Nanobody design against a plasmid stabilization system protein

The site on this plasmid stabilization system protein from Hyphomicrobiales poses a problem of mixed chemistry. Its largely helical surface sets aliphatic and aromatic side chains beside charged and polar ones, so a binder has to cover the greasy parts without stranding polar groups away from water. All structures and binding effects here are a model's predictions, and none has been measured.

Target sequence: MQQLPVYYLREALSDIENIFAYVLKQSQSAVVAIRFVERIYNRCEKIGNAPSGGVKRDDLAQGIRLVPFEKTAVILYRIENQTVQITNIFAGGRDYAAILRHKENDDPV

Starting nanobody: QVQLVESGGGLVQAGGSLRLSCAASGSIISLLIRGWYRQAPGKQRELVAAISNKTDAYYADSVKGRFTLSRDNAKNTVYLQMNSLKPEDTAVYYCNVLPGKHYWGQGTQVTVSS

Residues are numbered sequentially along each chain, without an antibody scheme, and every change is in the binder. At the start, I33 in its CDR1 lies against the target's F20 and V37, and framework L47 covers target A30, V31 and I34. CDR2 hydrogen bonds to target S14, E17 and N18, while CDR3 reaches target L13, I16, I34 and Y41. This design is the first running best.

In round 1, L31K/G100R in the binding loops is predicted to disfavor binding. Binder L31 in CDR1 only grazes target R10, L13 and E17, and G100 in CDR3 only grazes target Y41. With long, positive side chains at both positions, the variant cannot be placed reliably, so contacts offer no explanation. The starting design stays.

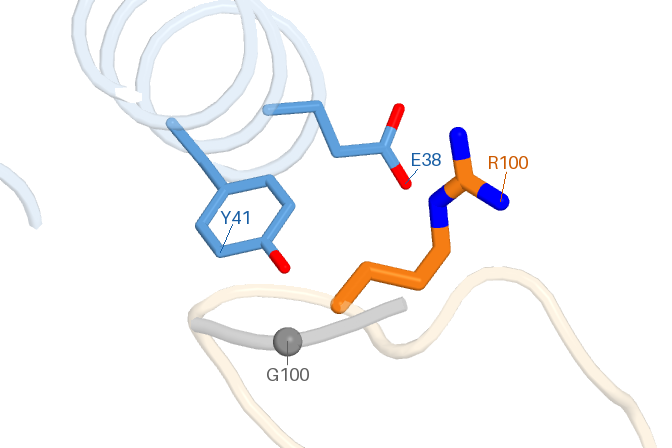
G100R near target E38 and Y41, with the variant laid onto the earlier design's pose, the old side chain gray, the new one orange and target residues blue. These views use one predicted model apiece and draw its polar contacts as dashes; a bond that most other predictions lack is treated as absent in the text.

Round 2's S52N/G100R variant, compared with the running best, is expected to bind the target more weakly. Binder S52 in CDR2 sits against target E17 and F20, and asparagine brings a larger amide to that spot. The variant's position on the target is uncertain, and neither change can be singled out. Both are set aside.

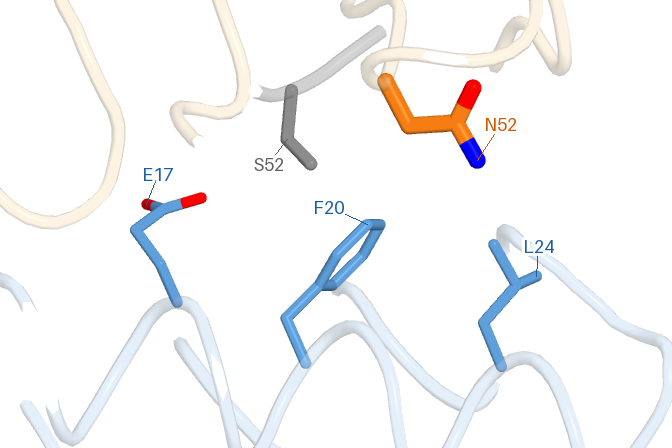
S52N with target E17, F20 and L24.

Following I33T/Y58L in round 3, the binder is predicted to hold the target less tightly, and the pair is dropped. Threonine offers less hydrophobic surface to target F20 and V37, while leucine replaces the CDR2 ring resting on target A30. Poorer cover of the hydrophobic patch is a plausible cost, but there is no dependable complex to check it against.

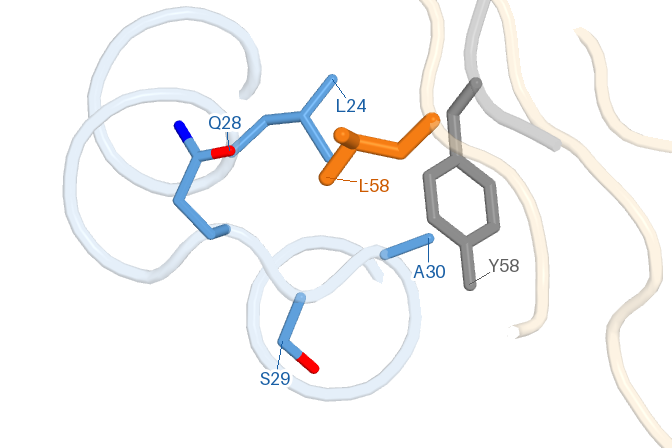
Y58L with target L24, Q28, S29 and A30.

In round 4, the modelled interaction of S52I/K101T loses strength against the running best. Isoleucine puts a branched hydrocarbon where serine meets target E17 and F20, and threonine removes a CDR3 charge from the fringe of target Y41. The binding geometry is unresolved, leaving the cause open. Neither change is kept.

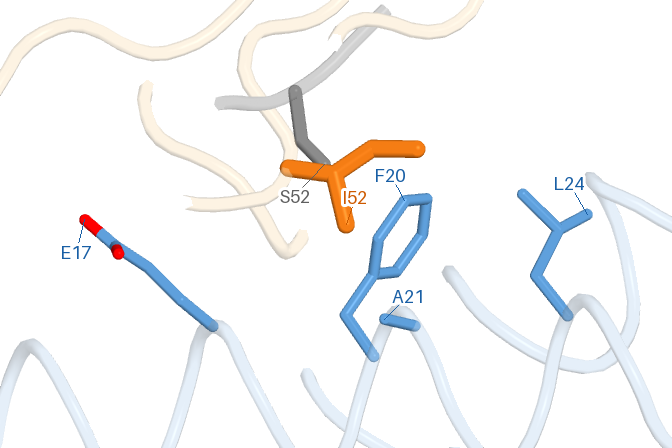
S52I with target E17, F20, A21 and L24.

Round 5's S52H/Y58W shows reduced predicted binding and is discarded. Both changes enlarge CDR2, one beside target E17 and F20 and the other over target A30. Crowding is possible, though it remains a guess because the model settles on no clear arrangement.

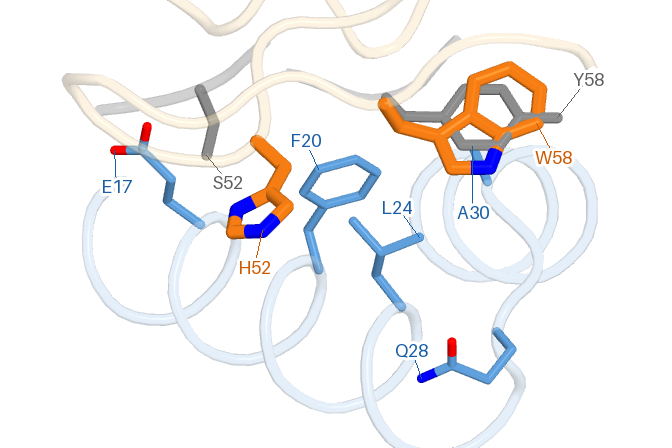
S52H/Y58W laid onto the earlier design's pose, with target E17, F20, L24, Q28 and A30.

The S30N/L32S variant of round 6 is predicted to show binding about on par with the running best. Both original CDR1 residues make only glancing contact with target E17, so there may be little to lose. The new side chains cannot be located with confidence, and the starting design remains.

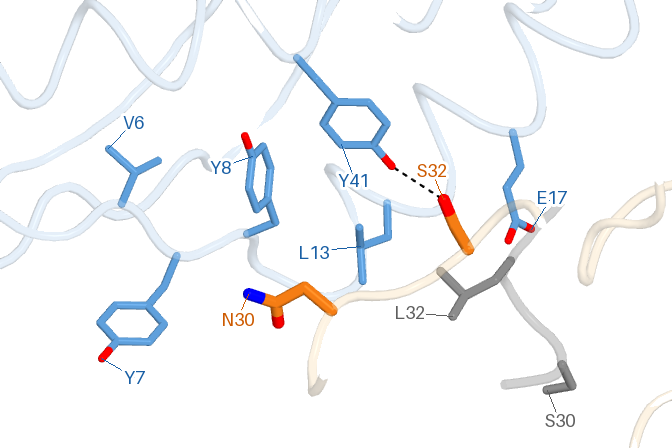
S30N/L32S with target Y8, L13, E17 and Y41 among the residues drawn.

In round 7, Y58G in CDR2 is predicted to favor binding by a large margin. The tyrosine rests on target A30, whereas glycine merely brushes A30 and L24. Elsewhere, binder I33 gains packing and a backbone hydrogen bond with target E17, and binder L31 settles against target R10. Binder K54 and T55 give up packing on target E17 and A21, respectively.

This lone change earns the credit. A likely reading is that the ring obstructs a better seating of the nanobody, which would also fit the lack of improvement in the leucine and tryptophan variants. Y58G becomes the running best.

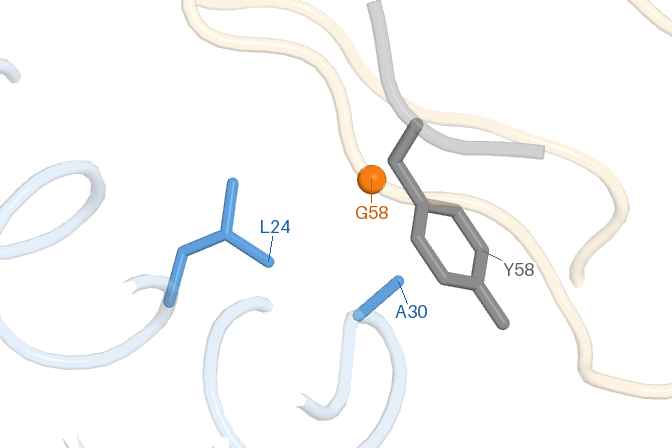
Y58G with target L24 and A30.

Round 8's L32N/S52N variant is expected to bind the target more tightly than the running best. Binder residue 32 trades packing on target L13 for a backbone hydrogen bond to target E17, while binder I33 loses its contacts with that glutamate. Binder N52 keeps serine's contact with target F20, lies against E17 and hydrogen bonds to its backbone. Binder I29, L31 and L98 also pick up target L13, S14 and E38, respectively.

A small amide seems suited to this border between polar and aromatic surface, although the two changes cannot be separated. S52N was part of a losing pair in round 2, so its value may depend on its companions or on G58. Both changes are carried forward.

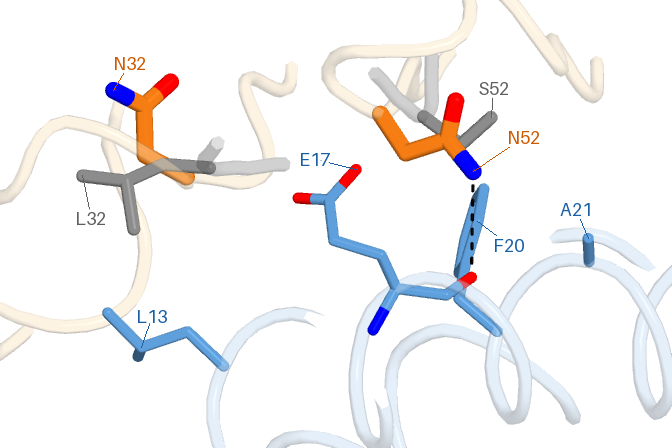
L32N/S52N with target L13, E17, F20 and A21.

Following Y59Q/L98V in round 9, the binder is expected to bind less tightly. Position 59, in CDR2, skims target A30 either way. In CDR3, the shorter valine keeps target I34 and Y41 and exchanges E38 for V37. Binder I29 and L31 lose their packing on target L13, and L31 also leaves S14. Small gains elsewhere apparently do not repay this loosening of CDR1, and the pair is dropped.

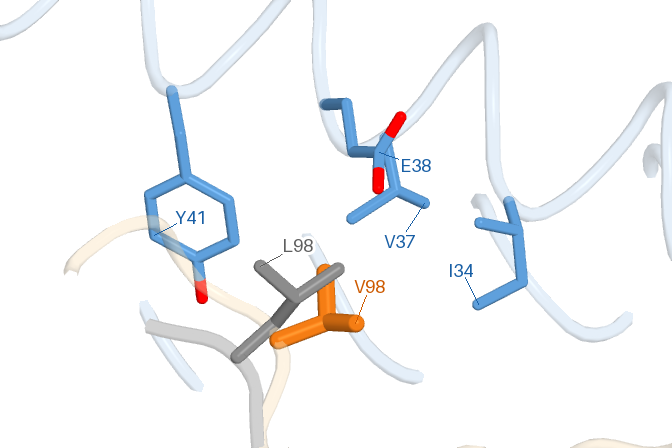
L98V with target I34, V37, E38 and Y41.

In round 10, the computed interaction of L31K/P99Y gains strength over the running best. Binder K31 retains leucine's contact with target L13 but leaves S14 and brings its positive charge near target R10. Binder residue 99 moves from target Y41 to Y8 and L13 as proline becomes tyrosine. Binder A50 gains target I34 and L98 shifts from I34 to V37, while binder N32 and N53 lose backbone hydrogen bonds to target E17.

The broad ring may cover enough hydrophobic surface to offset the repulsion and lost bonds, but neither change is tested alone. The pair joins the running best.

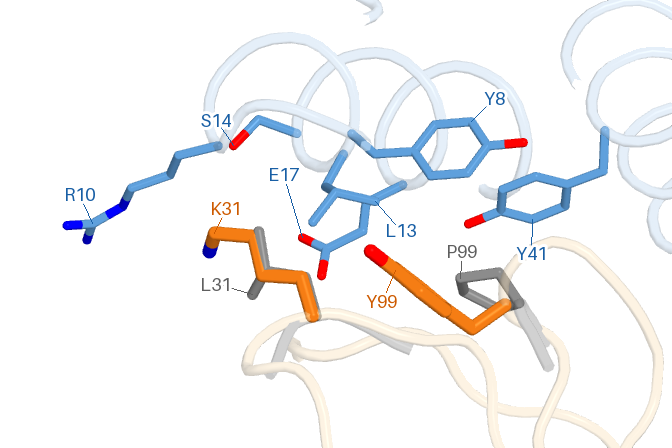
L31K/P99Y with target Y8, R10, L13, S14, E17 and Y41.

Round 11's N53S/G100R shows improved predicted binding and is carried forward. Binder N53 has little contact with target E17, whereas serine hydrogen bonds to it through both backbone and side chain. Binder G100 only skirts target Y8, Y41 and E45. Arginine lies along both tyrosines, forms a salt bridge with E45 and hydrogen bonds to the backbone of V6 in a target strand. Binder K54 gains a hydrogen bond to target S14, and Y99 releases target Y8.

Arginine suits such a site, with a long stem for the rings and a charged tip for the acid, though serine may share the credit. G100R also appears in the losing pairs of rounds 1 and 2, so it may need the surroundings established since.

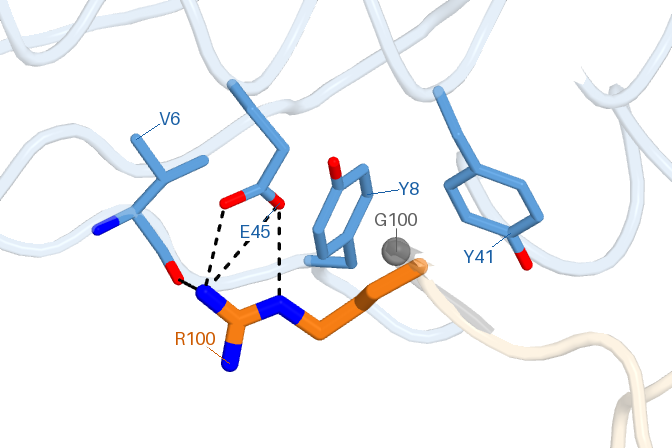
G100R with target V6, Y8, Y41 and E45.

The Y99W/H102R variant of round 12 is predicted to show weaker binding than the running best. Tryptophan adds target Y8 and Y41 to the L13 contact. At CDR3 position 102, arginine replaces histidine's hydrogen bond to target E38 with a salt bridge. Binder K31 gains packing on target E17, but K54 loses its bond to target S14. These mostly richer contacts do not explain the decline, and neither change is kept.

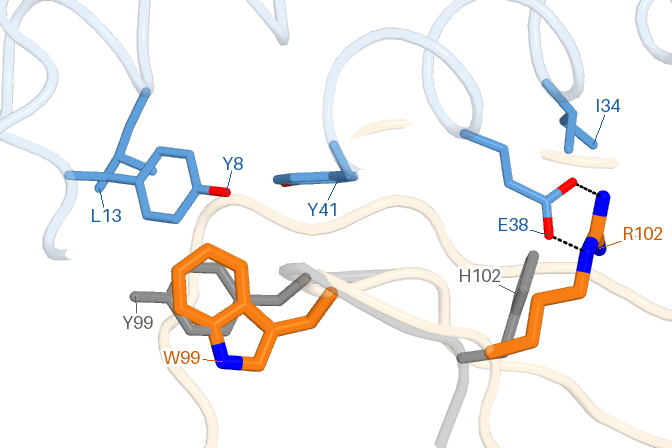
Y99W/H102R with target Y8, L13, I34, E38 and Y41.

In round 13, N52Y/L98Y in CDR2 and CDR3 is predicted to disfavor binding. Binder Y52 still touches target E17 and F20 but lacks the hydrogen bond to the E17 backbone. Binder Y98 gives up target I34 for E38, and A50 loses target F20 and I34. The larger rings may prop the hydrophobic surfaces apart, a cost that a new salt bridge from binder K31 to target E17 does not appear to cover. The running best stands.

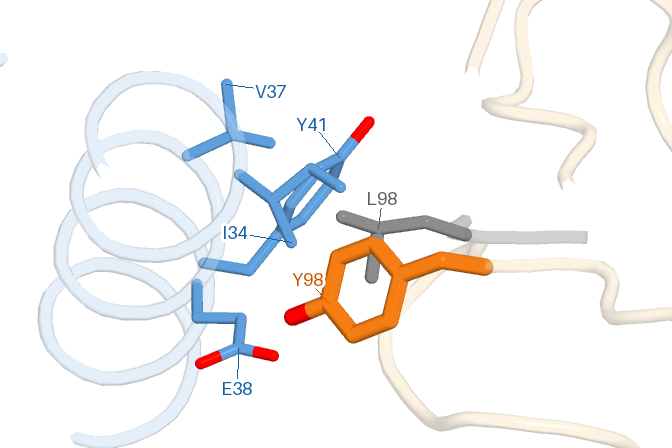
L98Y with target I34, V37, E38 and Y41.

Round 14's Y99F variant is expected to bind about as tightly as the running best. Either ring rests on target L13, suggesting that the hydroxyl contributes little. Tyrosine is retained.

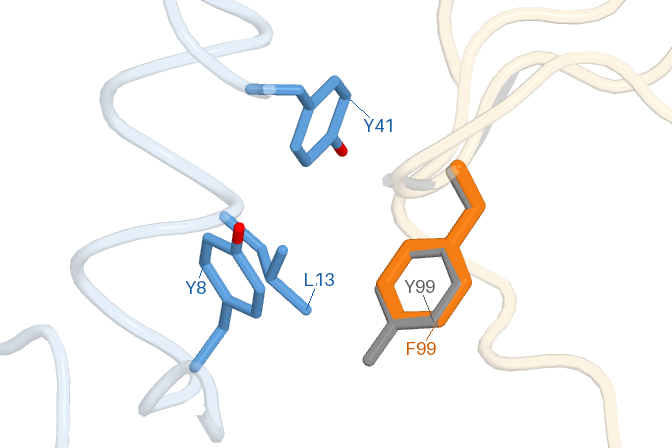
Y99F with target Y8, L13 and Y41.

Following K31N/L98D in round 15, the binder is predicted to bind far less tightly. The short asparagine leaves target R10 and hardly reaches L13. Aspartate makes no lasting contact where leucine covers target I34, V37 and Y41, and binder K54 loses its bond to target S14. Putting a carboxylate against a hydrophobic patch is probably the greater cost, though both changes remove packing. The pair is discarded.

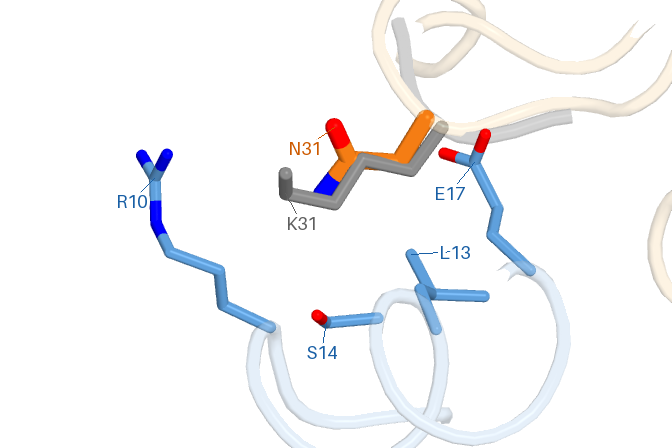
K31N with target R10, L13, S14 and E17.

In round 16, the modelled interaction of D56N roughly keeps the strength of the running best. This CDR2 position lies against target A21 as either acid or amide, so its charge seems unimportant. Aspartate stays.

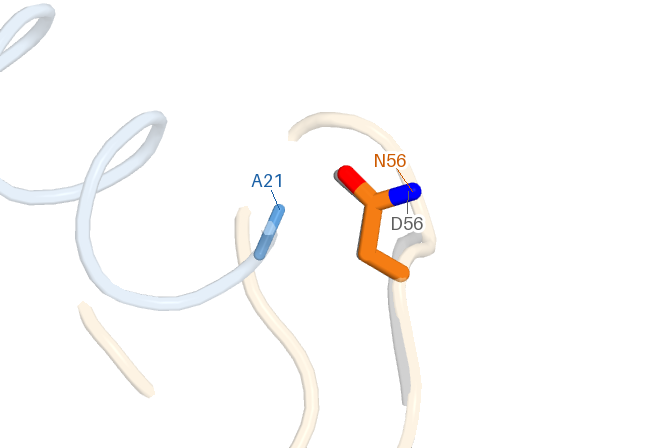
D56N with target A21.

Round 17's S53E/R100Y shows reduced predicted binding and is dropped. Binder E53 keeps the backbone hydrogen bond to target E17 but replaces serine's side-chain bond with a like charge. Binder Y100 contacts target Y8, Y41 and E45 without arginine's salt bridge or its bond to target V6. Binder N32 regains a backbone bond to target E17, while K54 loses S14. Both changes plausibly worsen the match to the target's acids.

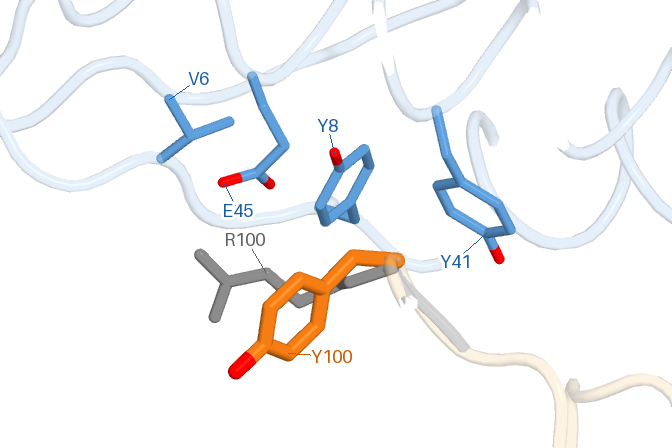
R100Y with target V6, Y8, Y41 and E45.

The N32T/Y99F variant of round 18 is predicted to show binding about on par with the running best. Binder residue 32 stays at the margin of target E17. Phenylalanine here reaches target Y8 and Y41 as well as L13, while binder R100 loses its bond to the target's V6 backbone. The gain and loss may cancel, and the running best is unchanged.

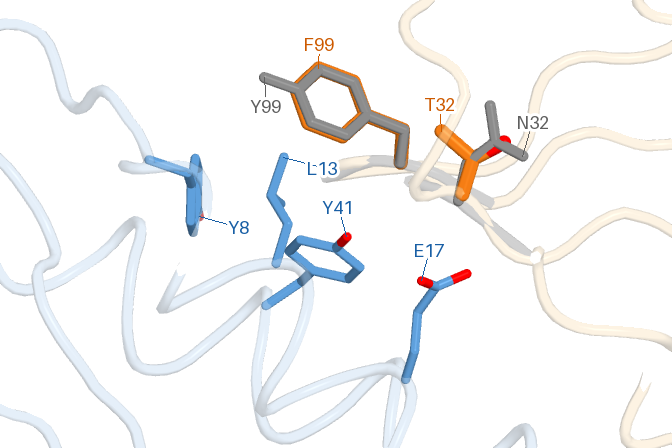
N32T/Y99F with target Y8, L13, E17 and Y41.

In round 19, K31R in CDR1 has a roughly neutral predicted influence on binding. Arginine preserves the packing on target R10 and L13 and adds a salt bridge to target E17, but its charge sits close to R10. Attraction and repulsion perhaps balance, and lysine is retained.

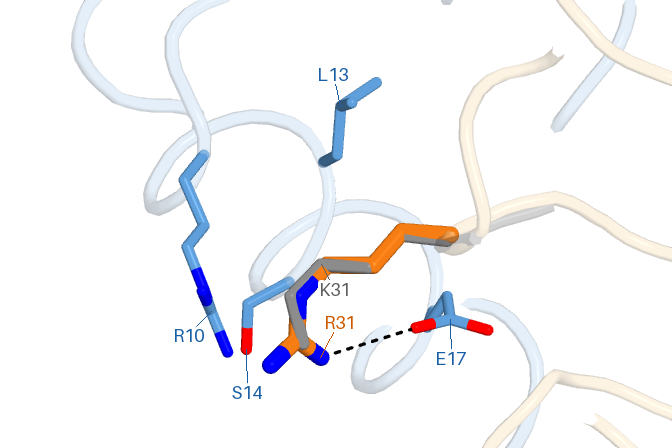
K31R with target R10, L13, S14 and E17.

The best design overall is that of round 11, carrying L31K/L32N/S52N/N53S/Y58G/P99Y/G100R. It is predicted to bind far better than the start, with a confidently modelled interface.

Final nanobody: QVQLVESGGGLVQAGGSLRLSCAASGSIISKNIRGWYRQAPGKQRELVAAINSKTDAGYADSVKGRFTLSRDNAKNTVYLQMNSLKPEDTAVYYCNVLYRKHYWGQGTQVTVSS

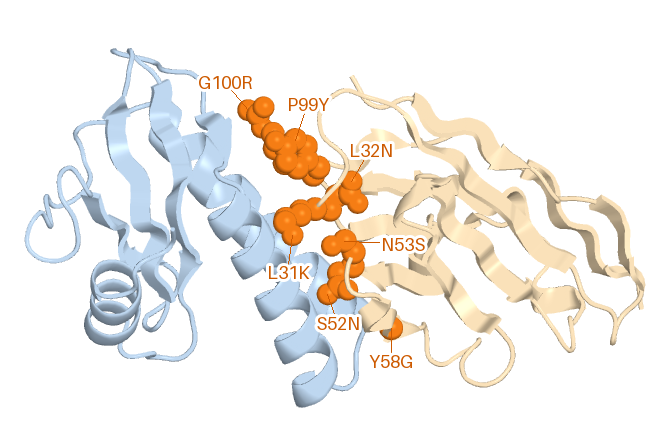
The whole final complex, with the target pale blue, the binder pale orange and side chains that differ from the start as orange spheres.

The predictions favor a binder that covers the target's F20, A30, V31, I34 and V37 with modest hydrophobic side chains, here I33, L47, A50 and L98. Glycine at binder position 58 is the one benefit isolated by a single change, apparently because it makes room. Around target E17, they favor small polar residues, binder N52 and S53, with K54 bonding to target S14 and N18. Target L13 is served by tyrosine or phenylalanine at binder position 99 and lysine or arginine at 31. Binder R100 matches the target's Y8, Y41 and E45, and H102 supplies a hydrogen bond to target E38. Binder positions 32 and 56 tolerate the conservative swaps tried.

The predictions weigh against bulk at binder positions 52 and 58, an acid at 53 or 98, and departures from L98 or R100, with the caveat that most of this evidence comes from paired changes. Extra contacts or salt bridges alone do not reliably improve predicted binding.